# Tuning a nanobody against a bacterial monooxygenase

The target was a bacterial antibiotic biosynthesis monooxygenase, or possibly one domain of it.

Target sequence: MIAIIVDFEAKPGHGADLRDALLAQASNSKTHEPGCRHFDVVANPDNPEQFLLYELYDDAAAVEAHRAADYYARFRETIDPIVARRDFRQWELL

The binder was a nanobody, numbered here sequentially along its chain.

Starting design: DVQLQESGGGLVQAGGSLRLSCAASGSVSRFDFMGWWRQAPGKEREFVARILRDGKIRLADSVKGRFTISIDSAENTLALQMNRLKPEDTAVYYCFAPDPNDYWGQGTQVTVSS

The predicted pose of the binder on its target:
């Protein structure tokens, strides 16, 4: 399995909008992607502008299907004006 | 590492046309999508156009019917054809590609005179 971890920080004052966009993407992936095994949106209780995504996919084809989705591109368009920082990591789940 | 470099910006009269290009240091076919974003003075950066690897296109409503986005695999470039330009299109235009981390070009200035 492939684990994807993404750290997000919203621009000041945009934490709620980023949260809503992240939750919408999580719902779309869990609903429409049979190869998406897990999609958690995790908030930092000490910073309302910081979030972490934990995502699990069956294989590389499942990750490709996720990235090729129209709603994924729309999600990226929605969050661009409100994200200050995005750090992406891809690991293998043993 | 991937580097993106925009070109083709400049000064043009209203109603004119420009073609922007974005060269990538790696293959453009490696990206799930690429796009163009713009930032006018004193405004937030805004979406202009994107193209998916499978060729599906989305354009911002403000540019529909005037702009066209394409990938030239032979030239390894992303292009934005801008027709019937308006003063409101004046901005710095940025090339964008998502990959393990997001990649942005330095930007190219487009100025549309009335």
């Amino acid at each position: 399995m492939i684990a994807i971890i993404v750290d997000f920080e919203a621009k000041p004052g945009h934490g709620a909008d980023l949260r809503d966009a992240l939750l919408a993407q999580a719902s779309n992936s869990k609903t429409h992607e049979p190869g998406c095994r897990h999609f958690d949106v995790v908030a930092n209780p000490d910073n309302p502008e910081q979030f972490l995504l934990y995502e699990l996919y069956d294989d590389a084809a499942a990750v490709e299907a996720h990235r090729a989705a129209d709603y994924y591109a729309r999600f990226r368009e929605t969050i661009d004006p409100i994200v200050a920082r995005r750090d992406f990591r891809q690991w293998e789940l043993l | 590492d991937v580097q993106l470099q925009e070109s083709g910006g400049g000064l043009v009269q209203a109603g004119g046309s420009l073609r922007l290009s974005c060269a990538a240091s790696g293959s453009v076919s490696r990206f799930d999508f690429m796009g163009w974003w713009r930032q006018a003075p004193g405004k937030e950066r805004e979406f202009v156009a994107r193209i998916l690897r499978d060729g599906k296109i989305r354009l911002a409503d403000s540019v529909k019917g005037r702009f066209t986005i394409s990938i030239d695999s032979a030239e390894n470039t992303l292009a934005l054809q801008m027709n019937r330009l308006k003063p409101e299109d004046t901005a710095v235009y940025y090339c964008f590609a998502p990959d393990p981390n997001d990649y942005w070009g330095q930007g190219t200035q487009v100025t549309v005179s009335s």

The site was a mostly helical, heavily charged stretch of the target from E64 to D80, bordered by strand residues R86 and F88 and loop residues K11 and P81. Every structure and binding effect described here was predicted by computation, not measured. Each step mutated the incumbent, the best design up to that point, and was judged against it.

## Charged side chains in CDR3 and CDR2

With D102G in CDR3, the binder was predicted to grip the target worse. D102 had formed salt bridges with the target's R76 and R86, which glycine cannot do. The variant could not be placed reliably, and D102 stayed.

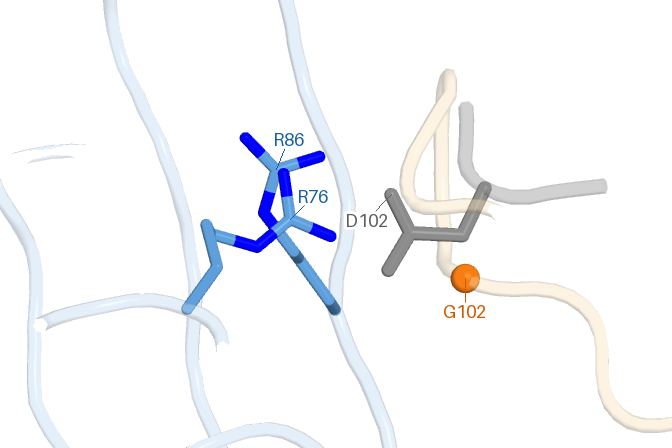
D102G beside target R76 and R86, with the old side chain gray, the new one orange and target residues blue. Each close-up shows one of several predicted models, with close polar atoms joined by dashes; the discussion ignores those that don't recur across predictions.

In the R58L variant, the binder's modelled hold was weaker. This CDR2 arginine had lain against the target's R74, despite their like charges, while pairing with its E77. Leucine left the binding geometry uncertain, suggesting that the salt bridge outweighed any repulsion.

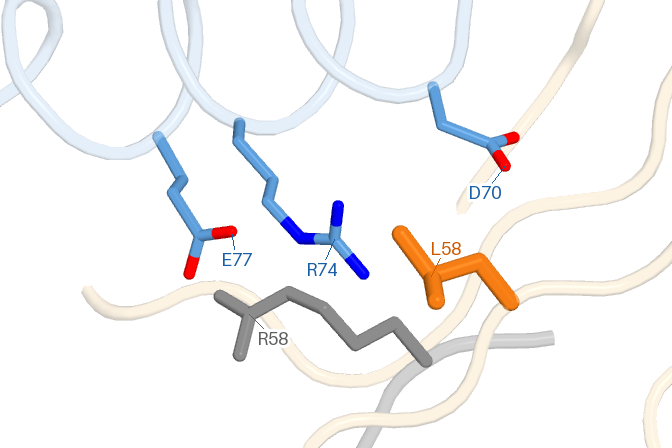
R58L with target D70, R74 and E77.

## CDR3 against the helical face

The P98F variant looked like a better binder than the incumbent in the predictions. Proline had only grazed the target's R76, whereas phenylalanine settled against R67, Y72 and R76. The binder's P100 also gained contact with R67. An aromatic ring plausibly suits a surface made of tyrosine and arginines, and P98F was carried forward.

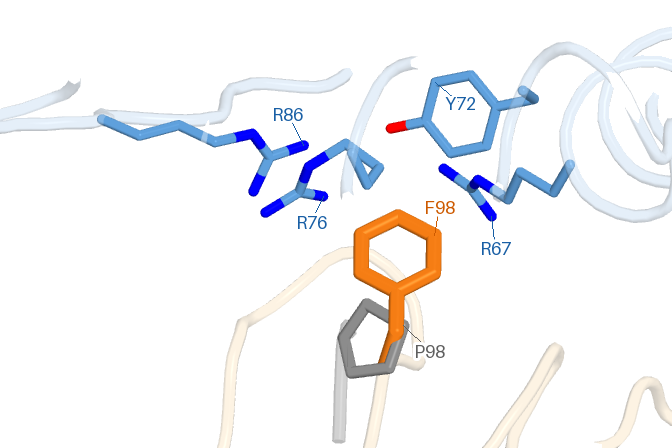
P98F with target R67, Y72, R76 and R86.

## CDR2 around the target's D70

Computationally, the binder carrying L52D bound far less favorably than the incumbent. L52 had brushed the target's A68, D70 and A73, and the variant had no dependable placement. A carboxylate next to D70 would probably be repelled, with nothing to gain from the alanines.

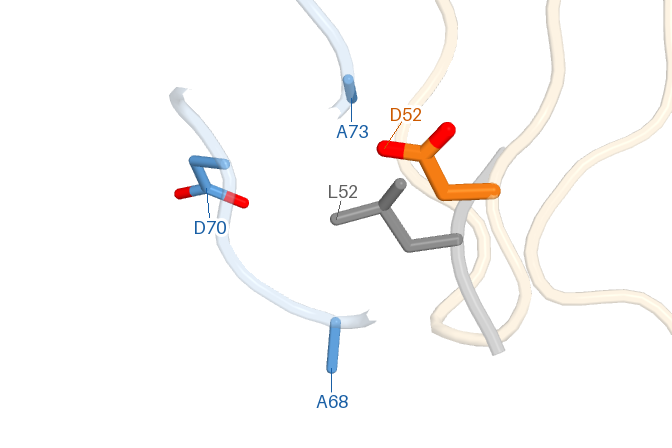
L52D with target A68, D70 and A73.

With K56Y, the predicted grip was much worse. The binder's lysine had made only glancing contact with the target's D70, and the tyrosine variant's position was unresolved. Lost charge or added bulk may have mattered, but so faint a contact does not explain the size of the drop.

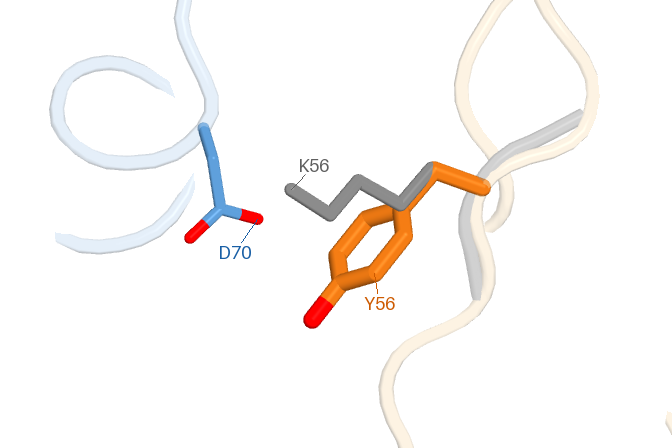
K56Y laid onto the earlier design's pose, near target D70.

For K56H, predicted binding held roughly steady. Histidine replaced the lysine's faint contact with a hydrogen bond to the target's D70. Since histidine is mostly neutral, a full positive charge seemed dispensable here, and tyrosine's problem may have been its size. The incumbent kept K56.

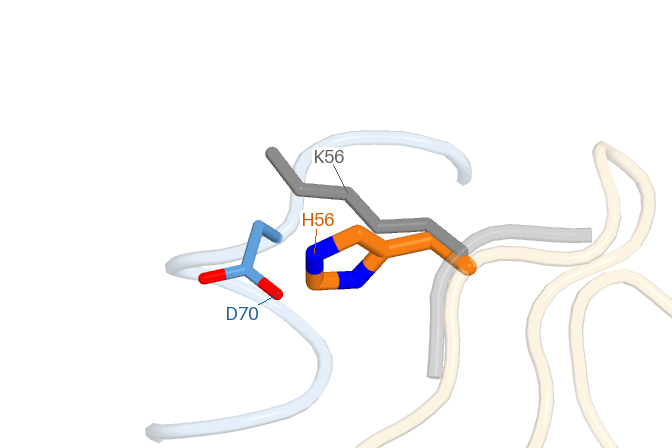
K56H near target D70.

## CDR3 beside the target's strands

In the D102L variant, the computed hold was far weaker. Leucine could not reproduce the aspartate's salt bridges to the target's R76 and R86, and no trustworthy complex emerged. Both removing the side chain and making it greasy had hurt, which pointed to the negative charge as the useful feature.

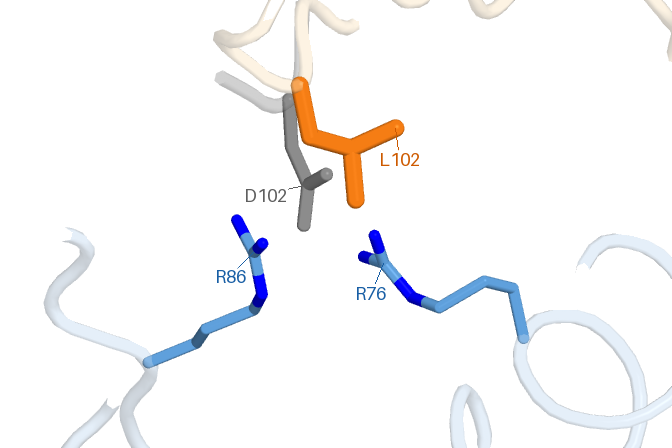
D102L laid onto the earlier design's pose, with target R76 and R86.

The P100Y variant was predicted to be a worse binder than the incumbent. Tyrosine kept proline's contacts with the target's R67 and F88 and its backbone hydrogen bond to R86, and reached further to I4 and V63. The binder's D32 even gained a salt bridge with R67. These extra contacts do not account for the loss, and P100 stayed.

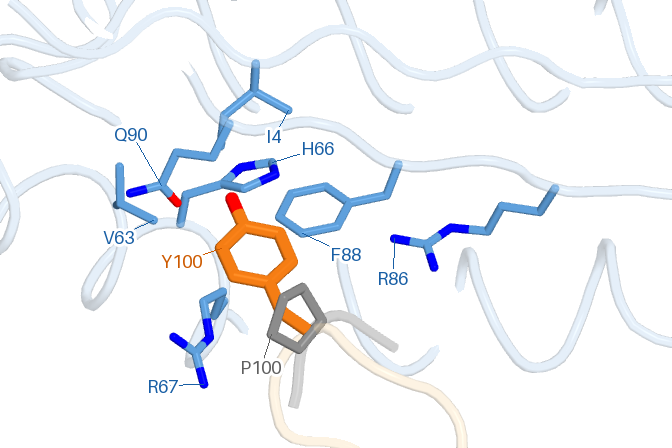
P100Y among target residues including I4, V63, R67, R86 and F88.

## CDR2 over the target's E77

Computationally, R50G bound much less favorably than the incumbent. The binder's R50 had formed salt bridges with the target's D70 and E77 while resting on A73. Glycine removed both the charge and the reach, a likely reason the variant found no convincing position.

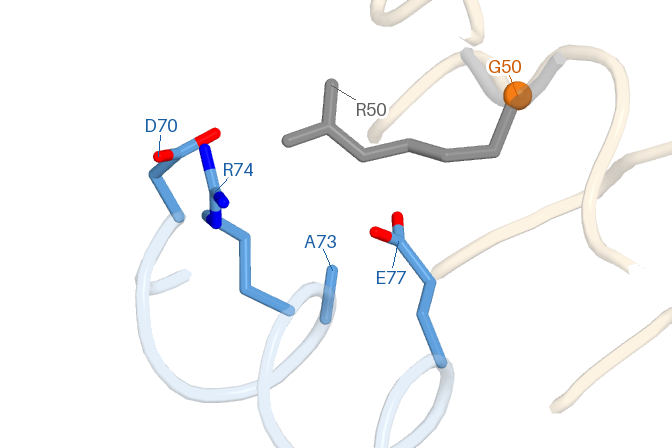
R50G laid onto the earlier design's pose, with target D70, A73, R74 and E77.

With R58Q, the binder was expected to grip far worse. Glutamine is polar but cannot replace arginine's salt bridge to the target's E77, and the placement again became uncertain. Together with R58L, this suggested that position 58 needed a positive charge.

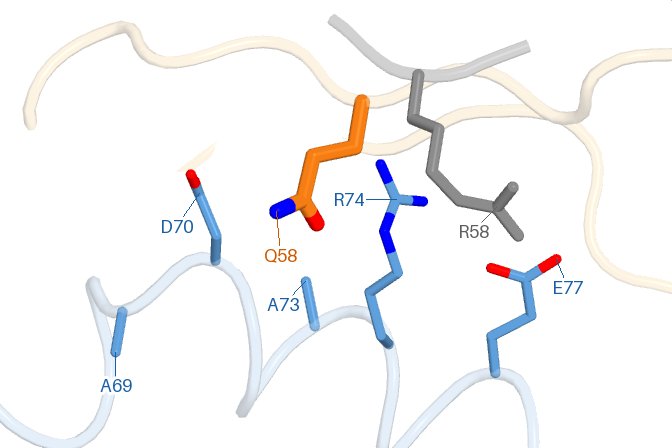
R58Q among target residues including D70, R74 and E77.

## Side-chain size along the helical face

For F98G, modelled binding stayed about level with the incumbent. The ring's contacts with the target's R67, Y72 and R76 shrank to a light touch on R76. The binder's D99 gained a backbone hydrogen bond to R76, while its D102 lost the R86 salt bridge and sat near the like-charged D80. A more flexible loop may have compensated for the missing ring. F98 was retained.

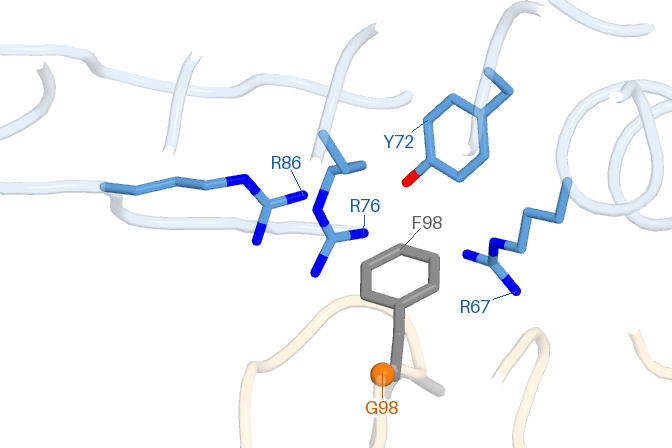
F98G with target R67, Y72, R76 and R86.

In the L52V variant, the predicted hold was weaker. Valine still skimmed the target's A68 and A73 but no longer reached D70. Leucine's length and nonpolar character both seemed useful, as neither the shorter valine nor the charged aspartate matched it.

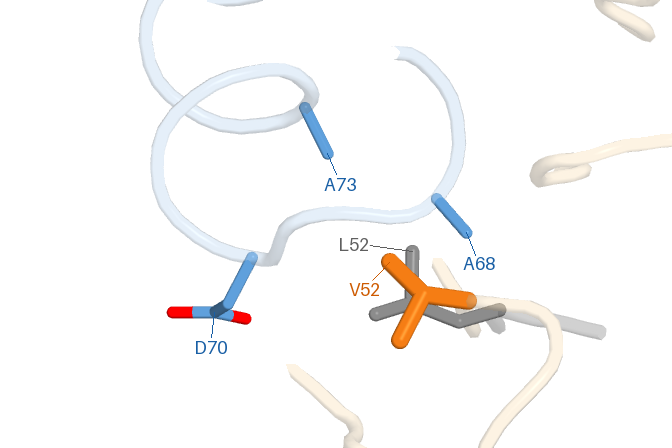
L52V with target A68, D70 and A73.

## CDR3 and CDR1 around the target's R67

The P100G variant looked, in the modelling, like a better binder than the incumbent. Glycine gave up proline's contacts with the target's R67 and F88 but kept the backbone hydrogen bond to R86, and the binder's D99 gained a backbone hydrogen bond to R67. Given tyrosine's result, backbone freedom may have mattered more here than side-chain contact. P100G joined P98F in the incumbent.

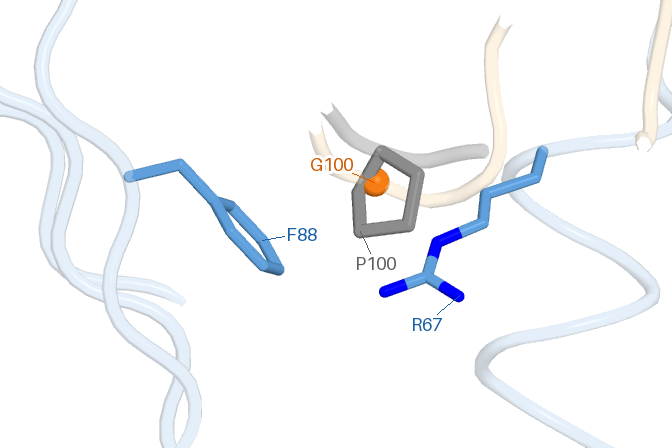
P100G with target R67 and F88.

Computationally, the binder carrying F98L compared unfavorably with the incumbent. Leucine still met the target's Y72 and R76 but lost R67, which formed a salt bridge with the binder's D32. Glycine had been tolerated before P100G, so lost bulk alone is a poor explanation. Leucine may have offered neither the ring's fit nor glycine's flexibility.

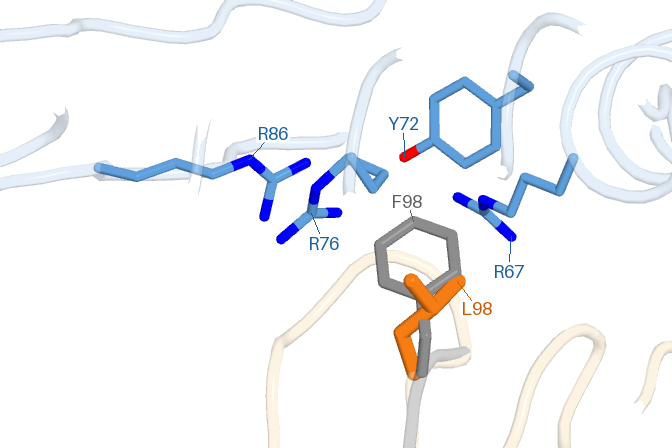
F98L with target R67, Y72, R76 and R86.

With F98R, the predicted grip was far worse, and the complex could not be modelled with confidence. Phenylalanine had sat against the target's R67, Y72 and R76, so the mutation probably forced a positive charge between arginines. F98 stayed.

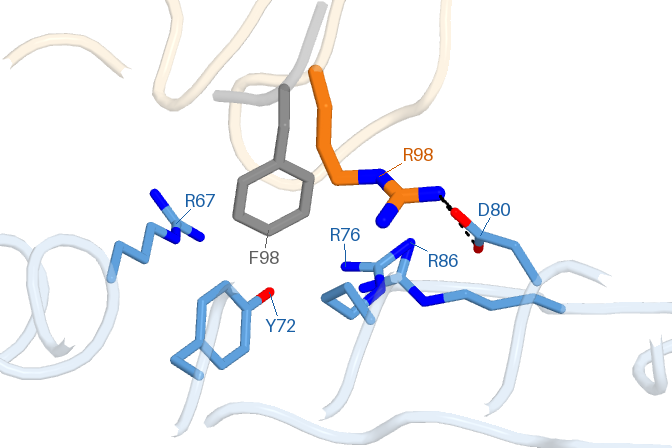
F98R with target R67, Y72, R76, D80 and R86.

For D32Y in CDR1, predicted binding improved over the incumbent. Aspartate had simply leaned on the target's R67, whereas tyrosine lay against E64, R67 and A68 and hydrogen-bonded to E64. Replacing an acid near E64 with a large hydrogen-bond donor plausibly suited this patch. Elsewhere, the binder's L52 pressed closer to D70 and its R50 lost the D70 salt bridge. The backbone hydrogen bonds from D99 to R67 and G100 to R86 also disappeared. D32Y was kept.

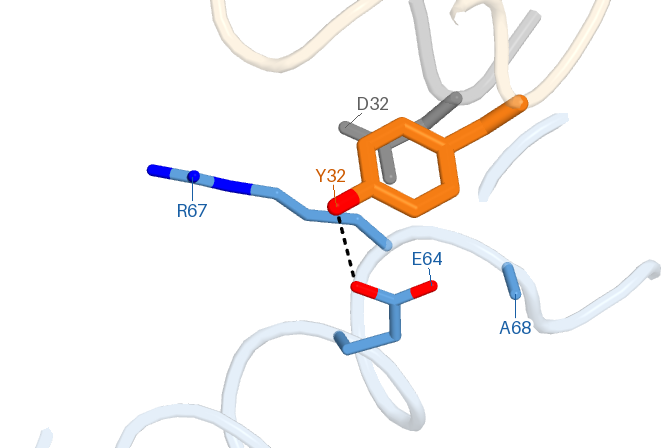
D32Y with target E64, R67 and A68.

## What this target wants

The best design combined D32Y, P98F and P100G, and was predicted to bind far better than the start, with a confidently modelled interface.

Final design: DVQLQESGGGLVQAGGSLRLSCAASGSVSRFYFMGWWRQAPGKEREFVARILRDGKIRLADSVKGRFTISIDSAENTLALQMNRLKPEDTAVYYCFAFDGNDYWGQGTQVTVSS

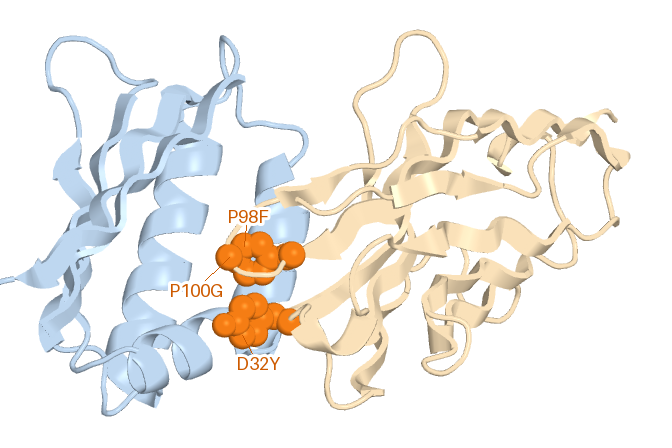
The final complex, with the target pale blue, the binder pale orange and side chains that differ from the start as orange spheres.

The predictions favored complementary charges: binder arginines at 50 and 58 facing the target's E77, and aspartate at 102 facing its R76. They also favored tyrosine at 32 over the target's E64, R67 and A68, and phenylalanine at 98 against R67 and Y72, although glycine there had done about as well in an earlier design. Position 100 did best with glycine, 52 with leucine, and 56 with lysine or histidine.

The binder's F33, W37, F47 and W104 supplied further packing, while its E44, R45 and R53 paired with the target's K11, D80 and E64, respectively. None of these was mutated, so their importance remained untested.

The predictions argued against neutralizing binder positions 50, 58 or 102, putting an acid or a shorter side chain at 52, placing arginine or leucine at 98, and introducing tyrosine at 56 or 100.